Student: The target is a DUF1566 domain-containing protein from Burkholderia, possibly just one domain of it. Its sequence is MEATKNAIELPELNEGEHYAGILIGKDGAPSHHVILLAGDAEDLTWKAAKEWAASIGGDLPSRREQSLLFANLGEQFKRDWYWSAEQHSSNSGWAWYQLFHYGGQDCYGQFYEFRARAVRRLIIQ

The starting binder is a nanobody, numbered sequentially along the chain: EVQLVESGGGLVQAGGSLRLSCVASGIEDGLKYMAWYRQPPGNERDWVATIIKRKTDYADSVKGRFTVSRDNAKNTLYLQMNSLEPEDTATYYCWDKFDQIWGQGTLVTVSS

Predicted complex (target, then binder):
Amino acid sequence: MEATKNAIELPELNEGEHYAGILIGKDGAPSHHVILLAGDAEDLTWKAAKEWAASIGGDLPSRREQSLLFANLGEQFKRDWYWSAEQHSSNSGWAWYQLFHYGGQDCYGQFYEFRARAVRRLIIQ
Amino acid sequence: EVQLVESGGGLVQAGGSLRLSCVASGIEDGLKYMAWYRQPPGNERDWVATIIKRKTDYADSVKGRFTVSRDNAKNTLYLQMNSLEPEDTATYYCWDKFDQIWGQGTLVTVSS
């Protein structure tokens, strides 16, 4: 019997979670499953968004994860701006976010209040 | 489709005040991500003020003199400009950052 070489065991999902797919690791980092957690918070500064995501057992998504979320789970987001986990590299008062209206990514002041959703990650060996 | 129409510009003496309005049509979610810019004669557009939800921010040159506000029931963005100076002379534009739409502009001239 030939096993399907493309079969990937999907991770177990908790109630209200959605599977976004796999982010392929780069530069020695492992690949991981990306799971969207339940909940959609609004009117959070970047700091509050990070704290909120942690409070529900997750983390804000990276920019790469937000691209995956837009591609595979776009219907799970409002037509609005969502914080990412990433601070701007040269302006420490700014952080990245994704426009789930267009799927584009941009950065702006961390004291502005945007929406947040959280992910959890499962490493693939 | 979103359209933005500014009004309230005009000629005013230095030290005076004006209140600009920007009326939006075609807005479904209110005026959440808005800004004011201005273009002095012969120059590029400069950022003036931003209002995103409940947060505001201002260019250093207008801080303390200008106030941005919003009335969602009227779909109207405001810029209250006090203690006007001749260097405030410009065409003022509202900008919808979410939809990336500019208004047509309203001219403010501050005489000495």

What is the site like?

Tutor: It combines target aromatics, including W81, Y108, F111, Y112 and F114, with charged D43, R79, D80 and E113, mostly in loops. All structures and outcomes here are computed, with no experimental confirmation.

Student: Binder Y33, in CDR1, hydrogen-bonds to target D80 and rests against W81 and F114. Is Y33M bad news for predicted binding?

Tutor: Yes, bad news, and no reliable pose emerges. Methionine may keep the bulk without supplying tyrosine's ring or hydrogen bond.

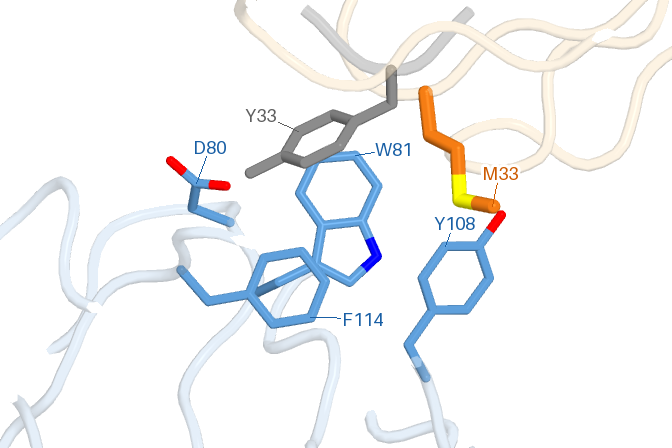
Y33M near target D80, W81, Y108 and F114, with the old side chain gray, the new orange and target residues blue. Here and below, any dashes link polar atoms that lie close in one sampled model; the discussion ignores those that don't recur across predictions.

Student: Binder I52, in CDR2, touches target Y108 and Y112; K97, in CDR3, touches W81 and Y108. Does I52L/K97E weaken predicted binding?

Tutor: Yes, it is weaker, with no dependable pose. Either the reshaped side chain or the reversed charge could be responsible.

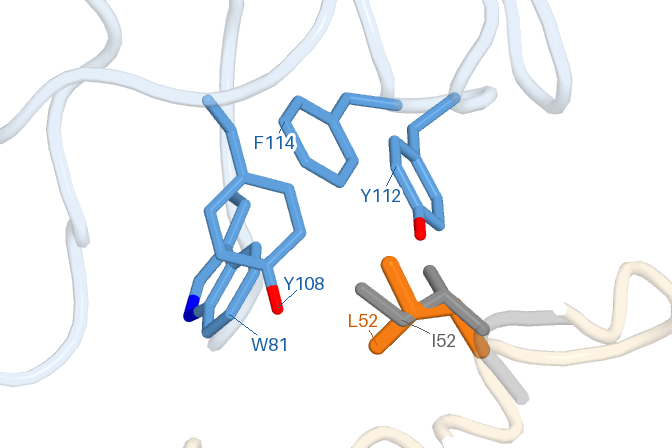
I52L beside target W81, Y108, Y112 and F114.

Student: Return to binder Y33, against target D80, W81 and F114. Evaluate Y33G: better, worse or equivalent?

Tutor: A better predicted binder, and now the running best. Glycine only grazes W81, but binder K32 gains contact with W81, I52 reaches F114, and K97 hydrogen-bonds to target Y97. Removing the side chain probably lets these neighbours settle closer.

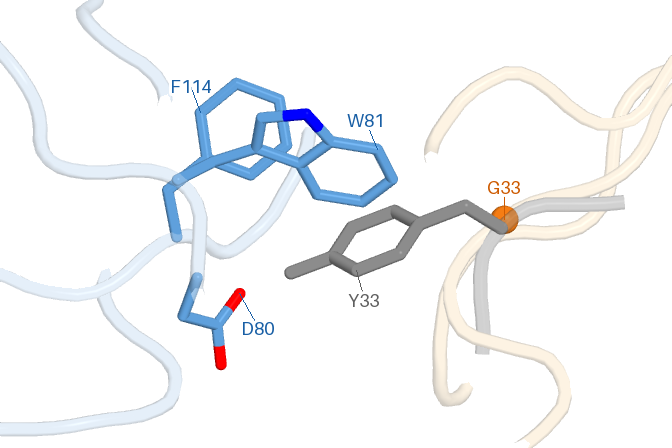
Y33G beside target D80, W81 and F114.

Student: Binder K55, in CDR2, lies against target F111, Y112 and E113, forming a salt bridge with E113. K97 contacts W81, Y97 and Y108. How does K55I/K97E stack up against the running best?

Tutor: Roughly level in prediction, so it isn't kept. I55 loses F111 and the salt bridge. E97 adds a hydrogen bond to Y108 but approaches negatively charged target D106. Gains and losses may cancel.

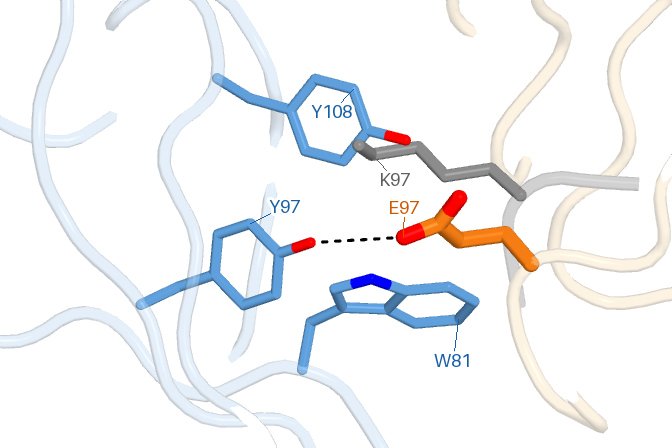
K97E beside target W81, Y97 and Y108.

Student: Binder I52 touches target Y108, Y112 and F114, and K55 pairs with E113. Is I52L/K55I a poorer binder than the running best?

Tutor: Yes, poorer as modelled. L52 keeps those partners, but I55 touches only Y112, and binder K53 loses its salt bridge to target D43. Weaker charge pairing may contribute.

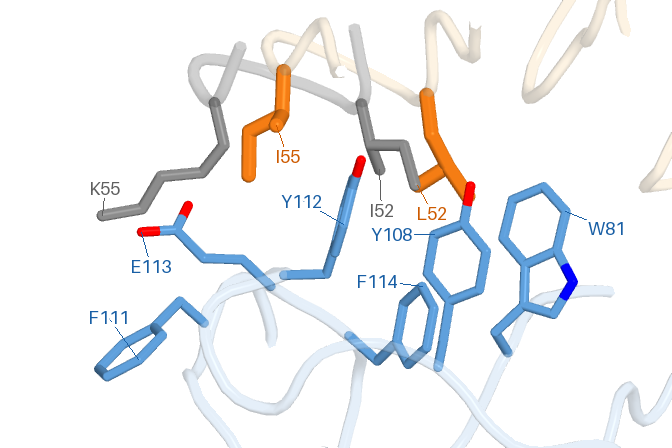
I52L/K55I among target W81, Y108, F111, Y112, E113 and F114.

Student: Binder K53, in CDR2, forms salt bridges with target D43 and D80. Is K53R an upgrade?

Tutor: No, a predicted sidegrade, so lysine stays. Arginine keeps both bridges and adds contact with W81 and a hydrogen bond to E113's backbone. Positive charge seems to be what counts.

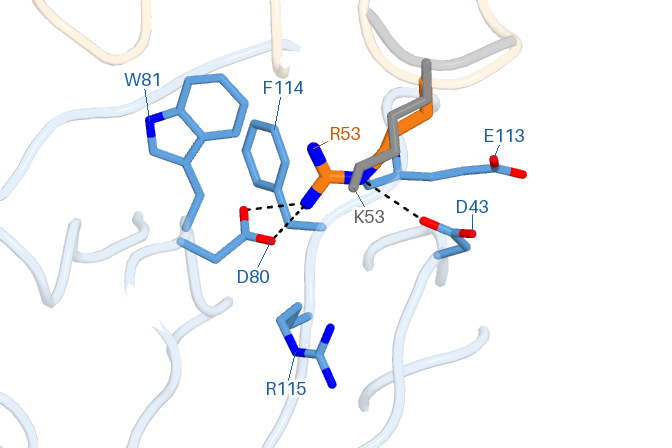
K53R among target D43, D80, W81, E113, F114 and R115.

Student: In CDR3, binder K97 contacts target W81, Y97 and Y108, while F98 touches R79, W81, L99 and H101. Is K97M/F98D bad news?

Tutor: Yes, predicted binding is far worse, without a credible pose. Burying aspartate against W81 and L99 could be costly, though methionine also removes K97's hydrogen bond.

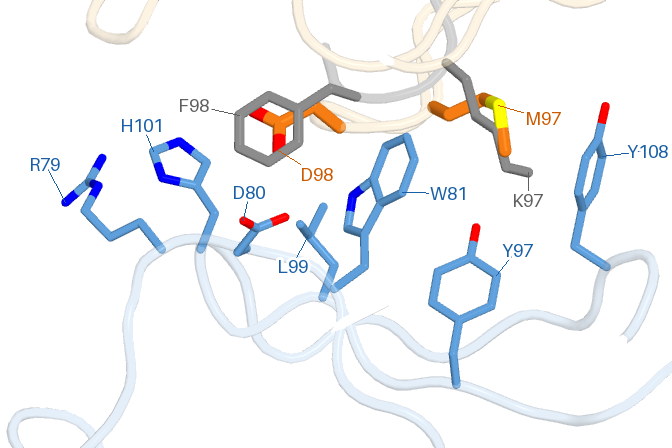
K97M/F98D among target R79, D80, W81, Y97, L99, H101 and Y108.

Student: Binder D29, in CDR1, forms a salt bridge with target R79, and K53 with D43 and D80. Does D29L/K53R make a weaker binder?

Tutor: Yes, much weaker in prediction, with no trustworthy pose. Since K53R alone is neutral, suspicion falls on D29L, which cannot pair with R79.

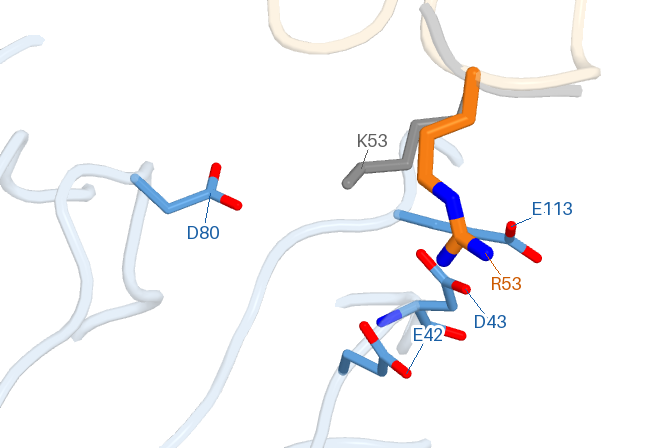
K53R laid onto the earlier design's pose, near target E42, D43, D80 and E113.

Student: In CDR2, binder R54 forms salt bridges with target D43 and E113, and K55 with E113. Evaluate R54T/K55R.

Tutor: A worse predicted binder. T54 has no lasting target contact, and R55 touches only Y112. Losing those bridges probably outweighs a new hydrogen bond from binder D57 to Y112.

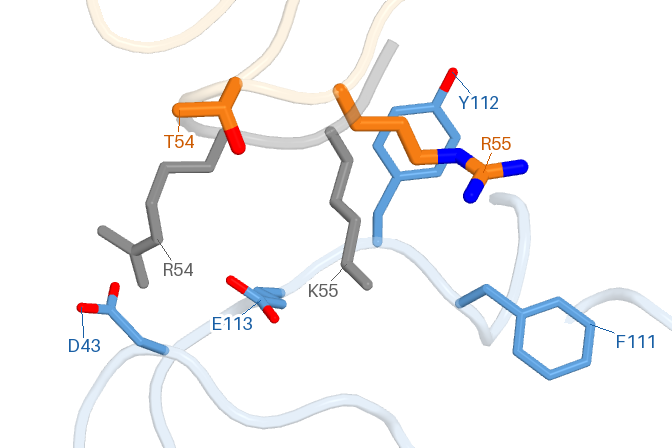
R54T/K55R beside target D43, F111, Y112 and E113.

Student: Binder I52 sits against target Y108, Y112 and F114. How does I52L alone stack up?

Tutor: Behind the running best in prediction. Leucine touches the same rings, but binder T50 loses Y108 and Y112. The different branching may disturb the neighbouring fit.

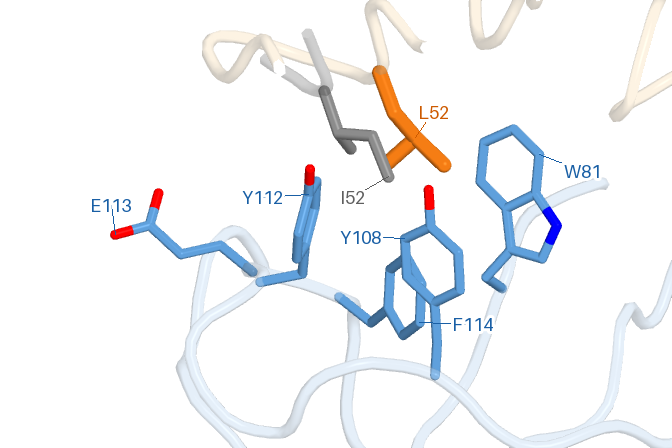
I52L among target W81, Y108, Y112, E113 and F114.

Student: Binder K32, in CDR1, pairs with target D80 and leans on W81. Is K32R a poorer binder?

Tutor: Yes, it is expected to be poorer. Arginine keeps both contacts and adds a hydrogen bond to R79's backbone, so the contacts don't explain the drop.

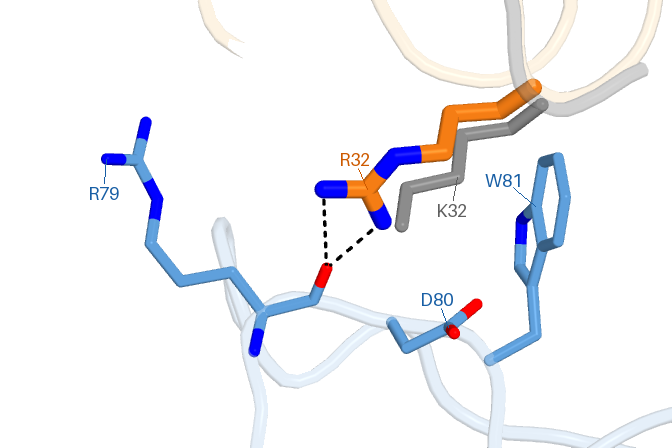
K32R beside target R79, D80 and W81.

Student: Binder I52 meets target Y108, Y112 and F114, and K97 meets W81, Y97 and Y108. Is I52L/K97H an upgrade?

Tutor: No, a predicted downgrade. L52 adds W81, while H97 keeps W81 and Y97 but loses Y108, and binder K53 loses D43. I52L is unfavorable alone, so histidine may not be to blame.

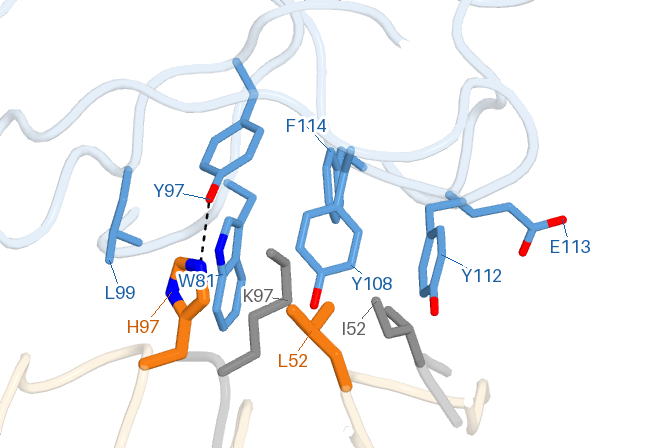
I52L/K97H among target W81, Y97, L99, Y108, Y112, E113 and F114.

Student: Binder K97 has those same partners, and F98 touches target R79, W81, L99 and H101. Is K97H/F98L bad news?

Tutor: No, very good news: predicted binding is far better, and both edits join Y33G in the running best. H97 rests on W81 and Y108. L98 touches D80, W81 and H101, and its backbone hydrogen-bonds to R79 and H101. Binder D99 gains a salt bridge to R79. Smaller leucine may let CDR3 sit closer, but neither edit is isolated.

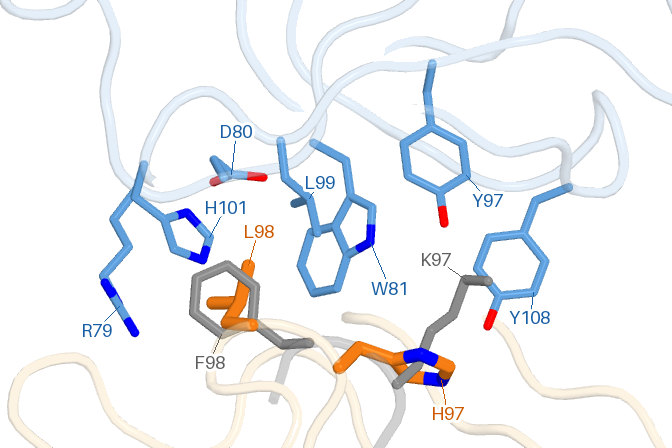
K97H/F98L among target R79, D80, W81, Y97, L99, H101 and Y108.

Student: In CDR2, binder I52 now touches target W81, Y108, Y112 and F114, and D57 touches F111. Does I52V/D57L weaken binding?

Tutor: Yes, greatly, as computed. V52 keeps all those rings, but L57 only brushes Y112, and binder K55 loses its E113 salt bridge. Either edit might shift CDR2.

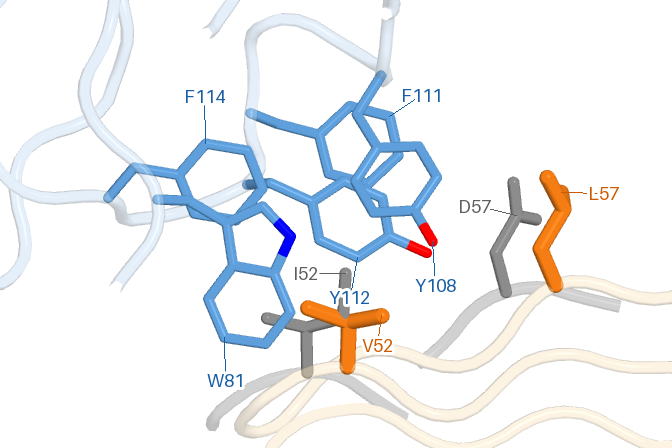
I52V/D57L among target W81, Y108, F111, Y112 and F114.

Student: Binder K55 lies along target F111 and Y112 and pairs with E113. Evaluate K55R.

Tutor: A worse predicted binder. Arginine keeps the rings but loses E113, while binder I52 loses F114 and D57 loses F111. Its broader tip apparently fits less well despite the same charge.

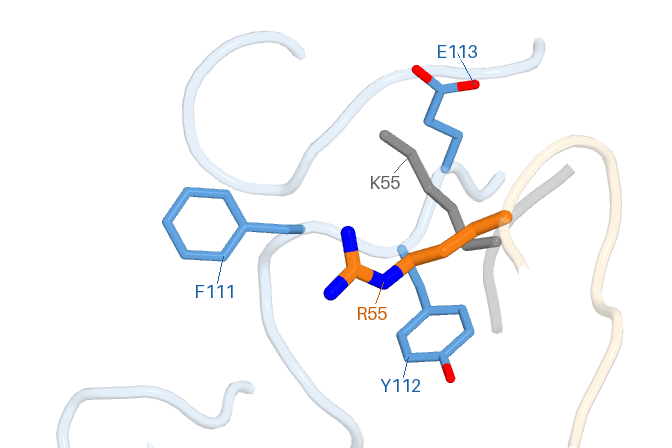
K55R beside target F111, Y112 and E113.

Student: Binder G33 grazes target W81, and R54 pairs with E113. How does G33V/R54P stack up?

Tutor: Far behind in prediction, with no convincing pose. Valine may crowd the space glycine opens, while proline removes a positive charge and could distort CDR2. Their effects can't be separated.

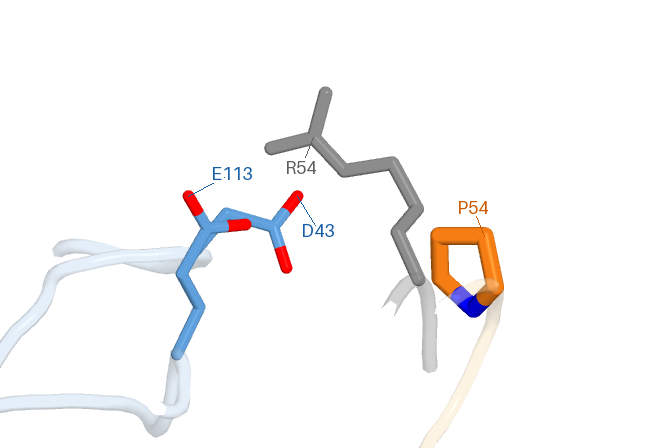
R54P near target D43 and E113.

Student: Which design is best overall?

Tutor: Y33G/K97H/F98L, predicted to bind far better than the start, with a moderately confident interface. Its sequence is EVQLVESGGGLVQAGGSLRLSCVASGIEDGLKGMAWYRQPPGNERDWVATIIKRKTDYADSVKGRFTVSRDNAKNTLYLQMNSLEPEDTATYYCWDHLDQIWGQGTLVTVSS

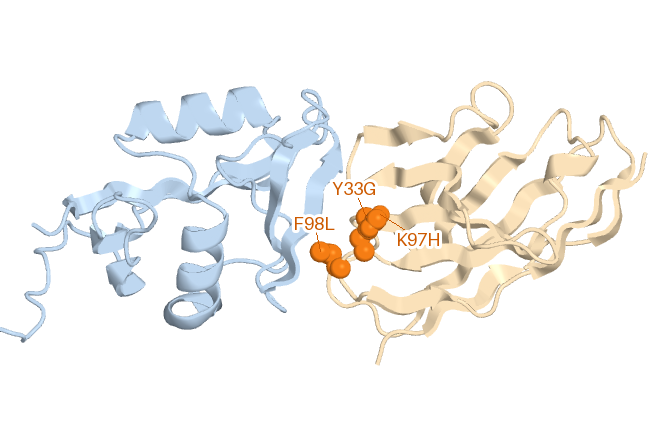
The final complex, with the target pale blue, the binder pale orange and side chains differing from the start as orange spheres.

Student: What does this target want from a binder?

Tutor: The predictions favor close packing on its aromatic patch, with positive charges facing the acidic edge. On the binder, that means isoleucine at 52 against target W81, Y108, Y112 and F114, glycine at 33 to leave room, and H97 with L98 around W81. They favor lysine at 32 for target D80, lysine or arginine at 53 for D43 and D80, and R54 and K55 for E113. Binder D29 and D99 offer negative charge to target R79.

They disfavor methionine at binder position 33, leucine at 52, and arginine at 32 or 55. Aspartate at 98, leucine at 29 or 57, valine at 33 or 52, and threonine or proline at 54 are also suspect, though each appears only in a paired edit.